Target, a DUF3109 family protein from Thermoprotei: MSACPWYRDGFCTSPVHEVPTQDVVNKLQCLGGREVYSHCRYFREPAQVKEGGYDEFGKPFLMVHGLDRAPEIACEYVKVFKHEQGKYIAGCAVLGRFLGVHEVDTCSRFWRQCPFRRIGLSLGVQP

Starting minibinder: SPEVVAEIEITPSSGDMEEIWRKAVRKLREEVPPGAEIKELTLRVILPSGRVYTEPLPVEHVEGYNILEQALYLAFKAMEIIERAQ

All structures and outcomes here are computed predictions, and real binding may differ.

## Mutant 1: E80F, E83Q

As far as binding goes, E80F with E83Q is predicted to be highly detrimental. In the starting design, which is the current lead, the binder's Glu80 and Glu83 both form salt bridges with target Arg109. The mutant has no reliable placement on the target, perhaps because neither replacement can balance that arginine's charge.

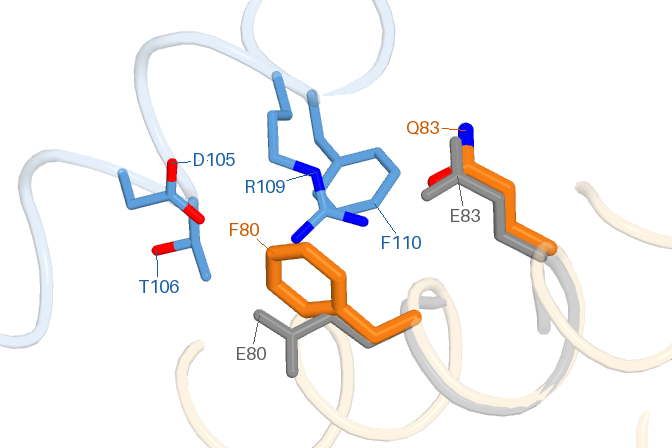
E80F and E83Q (old side chains gray, new orange) are overlaid on the lead's pose beside target Asp105, Thr106, Arg109 and Phe110 (blue). These views use one predicted model apiece and draw its polar contacts as dashes; the text follows the consensus of the predictions, so the two can differ.

## Mutant 2: Y65E, L72I, E80Q

The Y65E/L72I/E80Q mutant should bind far less avidly than the current lead. It finds no convincing pose. The mutations remove an aromatic ring from target Arg97, reshape the side chain resting on target Pro115 and Phe116, and neutralize a partner of target Arg109. Any of these could be responsible.

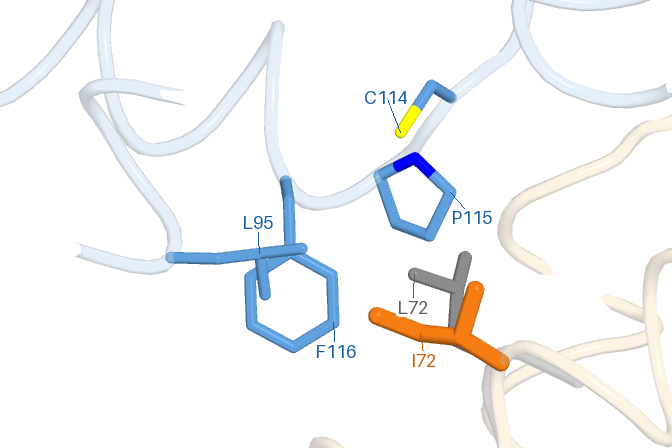
L72I is overlaid on the lead's pose near target Leu95, Cys114, Pro115 and Phe116.

## Mutant 3: E60K, E69G

Following E60K and E69G, predicted binding is much worse, with no dependable pose. Binder Glu60 has no stable target contact, whereas Glu69 lies against target Leu95 and pairs with Arg97. Glycine gives up both interactions and may loosen the binder's second helix, making it the likelier cause.

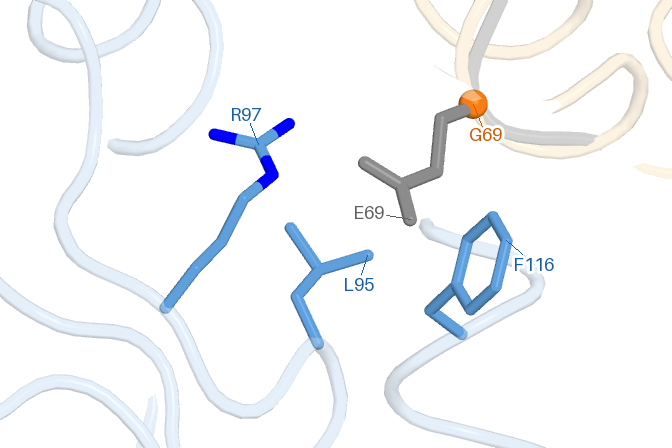
E69G is overlaid on the lead's pose near target Leu95, Arg97 and Phe116.

## Mutant 4: E60M, F76A

For binding, E60M with F76A is expected to be very harmful. Binder Phe76 covers target Thr106, Cys107 and Phe110, while Glu60 lies in a loop without a lasting partner. Alanine offers less surface, but with two mutations and no trustworthy pose, the loss cannot be assigned to the missing ring.

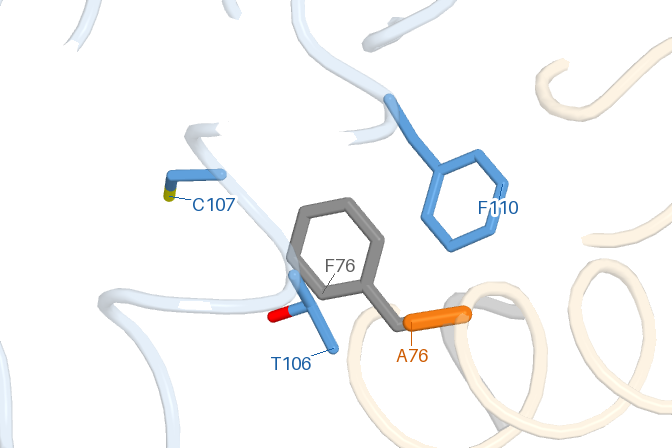
F76A is overlaid on the lead's pose near target Thr106, Cys107 and Phe110.

## Mutant 5: Y73F, E80I

The Y73F/E80I mutant should bind about as avidly as the current lead, which stays in place. Binder Phe73 still meets target His102 without the hydroxyl. Ile80 keeps the contact with target Phe110, losing both the Arg109 salt bridge and an unfavorable approach to Asp105. These effects may offset each other, although contacts elsewhere also rearrange.

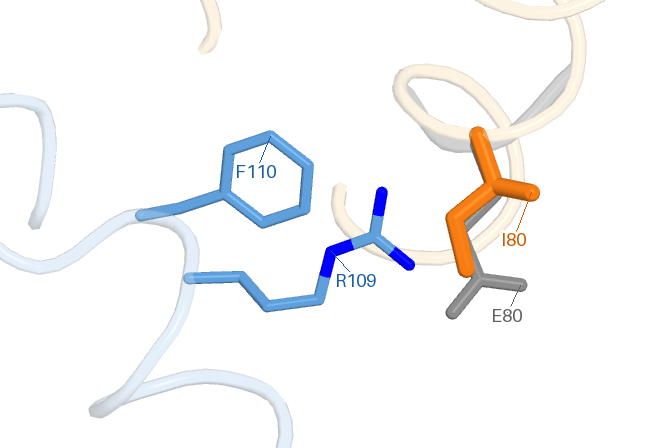
E80I is shown with target Arg109 and Phe110, the old binder overlaid on the new pose.

## Mutant 6: H61S, L72I, F76M

After H61S, L72I and F76M, the target should be bound far more weakly. No credible pose emerges. Serine shortens the binder's reach toward target His102, and the other mutations reshape its packing against target Pro115, Phe116 and Phe110. L72I is shared with mutant 2, suggesting that branching near the backbone fits poorly here.

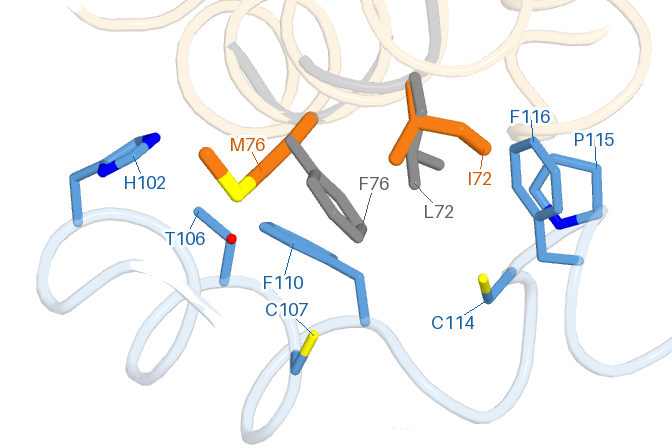
F76M and L72I are overlaid on the lead's pose near target His102, Thr106, Cys107, Phe110, Cys114, Pro115 and Phe116.

## Mutant 7: L68K, Y73M

In terms of binding, L68K with Y73M is predicted to be detrimental. Binder Lys68 only grazes target Phe116, as leucine did, and Met73 still touches target His102. Binder Glu63 even gains contacts, so the contacts do not explain the decline.

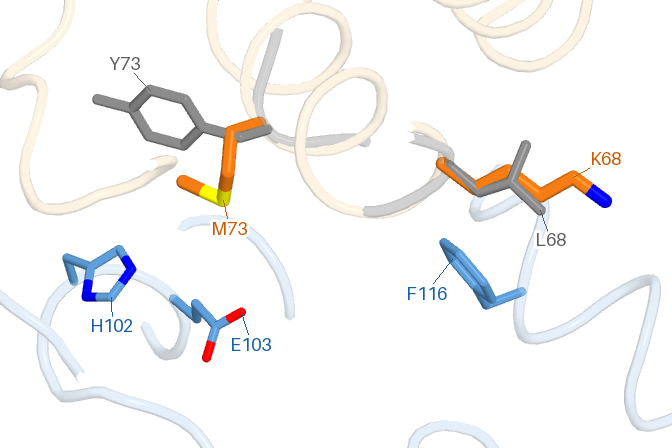
Y73M and L68K are shown with target His102, Glu103 and Phe116, the old binder overlaid on the new pose.

## Mutant 8: M17Y, E80D

The M17Y/E80D mutant is expected to bind less avidly than the current lead. Binder Tyr17 retains target Gln113, adding a backbone hydrogen bond, but trades Cys114 and Pro115 for Thr106 and Phe110. The shorter Asp80 keeps target Arg109 but leaves Phe110. The pose shifts, breaking binder Asp16's salt bridge with target Arg118 and bringing binder Arg22 near that same positive charge, which may contribute.

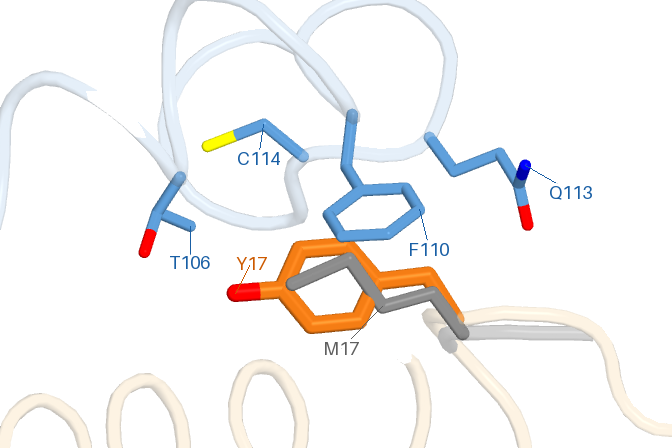
M17Y is shown with target Thr106, Phe110, Gln113 and Cys114, the old binder overlaid on the new pose.

## Mutant 9: Y73F, F76L

With Y73F and F76L, modelled binding is worse than for the current lead. Binder Leu76 keeps target Thr106 and Phe110 but no longer reaches Cys107. Binder Phe73 loses its hold on target His102, which it kept in mutant 5, so its effect seems to depend on its neighbors.

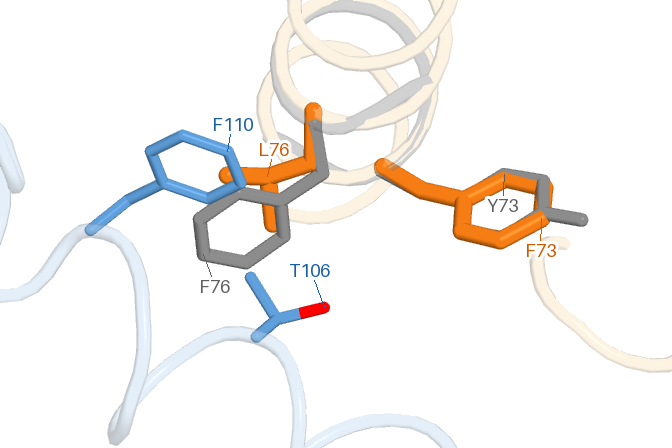
F76L and Y73F are shown with target Thr106 and Phe110, the old binder overlaid on the new pose.

## Mutant 10: P12V, V25I, R44K

As for binding, P12V, V25I and R44K together are predicted to be beneficial, and all three carry forward in the new lead. None consistently touches the target, before or after, though binder Glu80 gains contact with target Thr106. The benefit may come through the fold: valine suits the first strand better than proline, and isoleucine could fill more space beside the first helix.

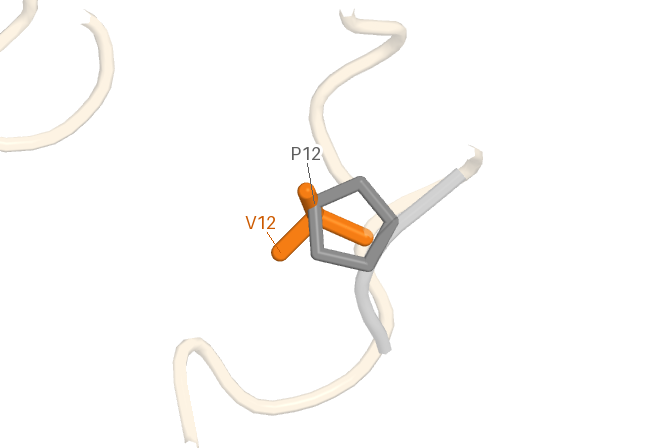
P12V is shown with the old binder overlaid on the new pose and no target residue close enough to draw.

## Mutant 11: E18Q, E69I, E83Q

The E18Q/E69I/E83Q mutant should bind much less avidly than the current lead. These three binder glutamates pair with target Arg118, Arg97 and Arg109, respectively. Without them the model cannot settle on a pose, consistent with this arginine-rich surface favoring an acidic partner.

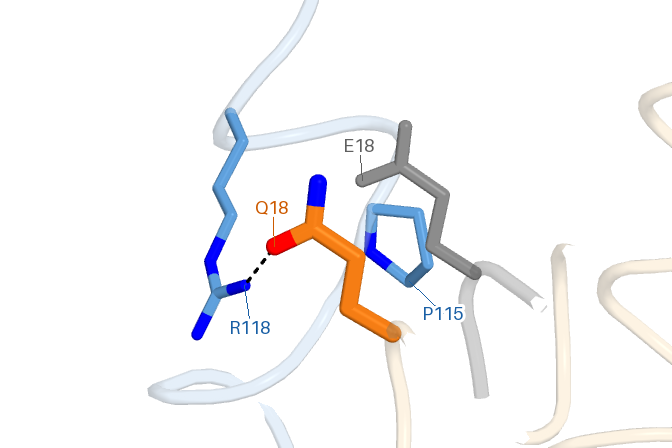
E18Q is shown with target Pro115 and Arg118.

## Mutant 12: D16Y, H61Y, L68T

Following D16Y, H61Y and L68T, predicted binding falls sharply, leaving no reliable pose. The binder loses a salt bridge to target Arg118, presents a larger ring to target His102, and swaps a leucine that now rests on target Phe116 for a smaller, polar residue. Their contributions cannot be separated.

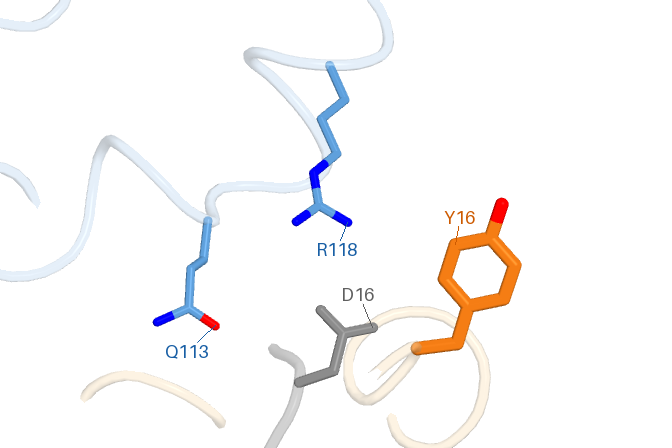
D16Y is overlaid on the lead's pose near target Gln113 and Arg118.

## Mutant 13: H61K, L68Q

Where binding is concerned, H61K with L68Q is expected to be unfavorable. Binder Lys61 keeps target His102 and adds a salt bridge to Asp9, while Gln68 stays against target Phe116. A polar amide may suit that ring less well than leucine, and other binder residues lose contact with target Thr106, Cys107 and Pro115.

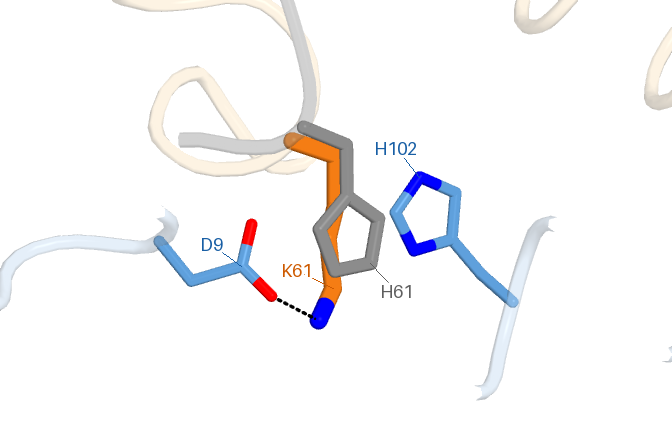
H61K is shown with target Asp9 and His102.

## Mutant 14: M17Y, E63L, M79A

The M17Y/E63L/M79A mutant should bind far less avidly than the current lead. Its placement is uncertain. Binder Glu63 hydrogen-bonds to target Tyr7 and pairs with Lys27, neither of which a leucine side chain can do. Alanine also trims the binder's cover of target Phe110, and the bulky Tyr17 recurs from mutant 8. Each may contribute.

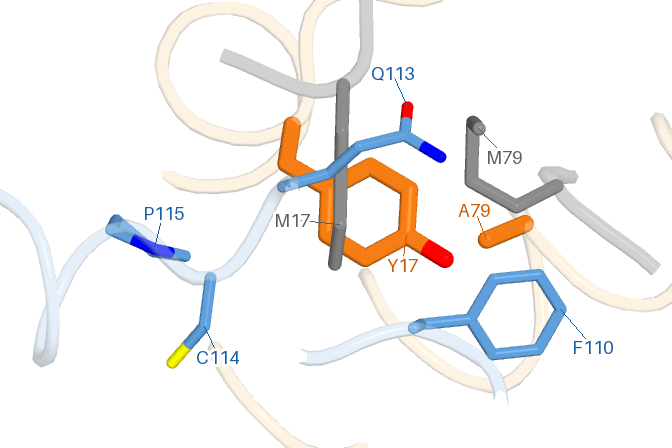
M17Y and M79A are shown with target Phe110, Gln113, Cys114 and Pro115.

## Mutant 15: L72F, Y73R

After L72F and Y73R, the target is expected to be bound much more poorly, with no convincing pose. Phenylalanine may crowd target Pro115 and Phe116, where binder Leu72 fits. Arginine replaces the ring against target His102 and brings positive charge toward an already basic surface.

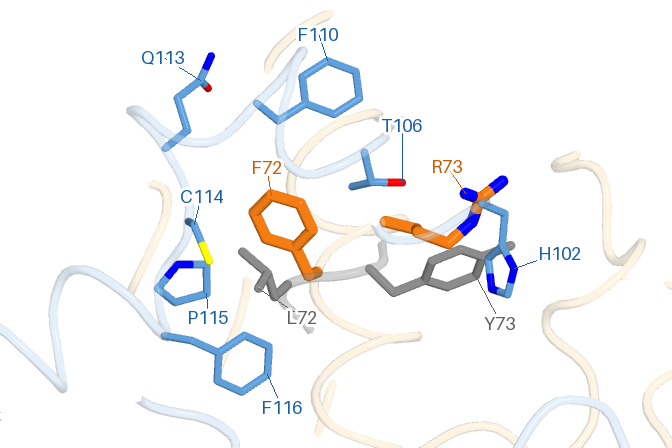
L72F and Y73R are shown with target His102, Thr106, Phe110, Gln113, Cys114, Pro115 and Phe116.

## Mutant 16: G35S, F76A

As far as binding goes, G35S with F76A is predicted to be beneficial, and both carry forward. Binder Ser35 has no stable contact, where glycine brushed target Met1. Ala76 keeps target Thr106 and Phe110 but gives up Cys107. Binder Met17 moves from target Pro115 to Phe110, Glu69 moves from target Leu95 to Phe116, and Asp16 loses target Arg118.

The small side chain may let its neighbors settle differently. However, F76A also appears in the much poorer mutant 4, with another partner mutation and an earlier lead, so it cannot take the credit alone.

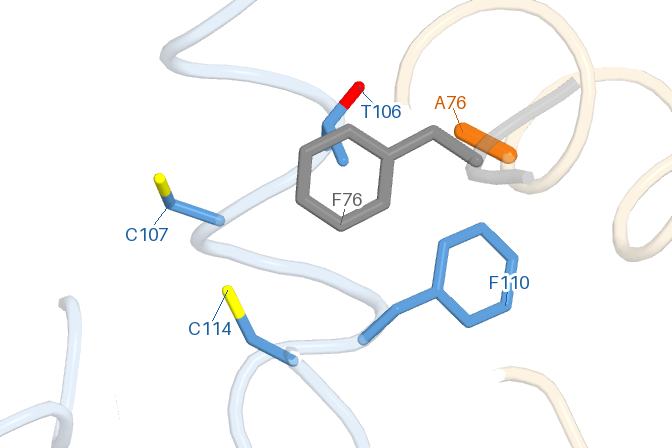
F76A is shown with target Thr106, Cys107, Phe110 and Cys114, the old and new side chains drawn.

## What the target wants

The best design overall carries P12V, V25I, G35S, R44K and F76A. It has a confidently modelled interface and is predicted to bind far better than the start.

Final sequence: SPEVVAEIEITVSSGDMEEIWRKAIRKLREEVPPSAEIKELTLKVILPSGRVYTEPLPVEHVEGYNILEQALYLAAKAMEIIERAQ

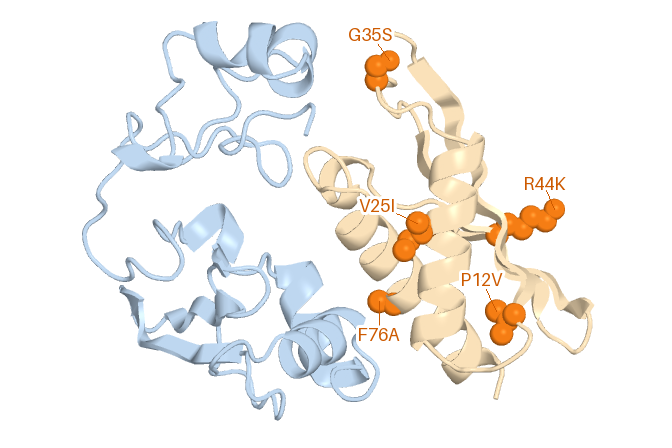
The final complex shows the target in pale blue, the binder in pale orange, and side chains that differ from the start as orange spheres.

The predictions favor a hydrophobic center bordered by acids. Binder Trp21, Leu68 and Leu72 cover target Pro115 and Phe116, while Met17, Ala76 and Met79 meet target Phe110. Position 76 need not be large in the final setting. Binder His61, Tyr65 and Tyr73 gather around target His102.

At the edges, binder Glu18 pairs with target Arg118, Glu69 with Arg97, Glu80 and Glu83 with Arg109, and Glu37 and Glu63 with Lys27. Not every salt bridge appears essential: isoleucine at binder position 80 is tolerated alongside Y73F, and the final design does without the one from Asp16.

The predictions argue against stripping several acids at once, replacing binder Leu72 or Glu69, making position 68 polar, or putting tyrosine at 17. Every mutant combines changes, so these preferences remain inferences. Positions away from the target also deserve attention, since one of the two predicted gains comes entirely from mutations there.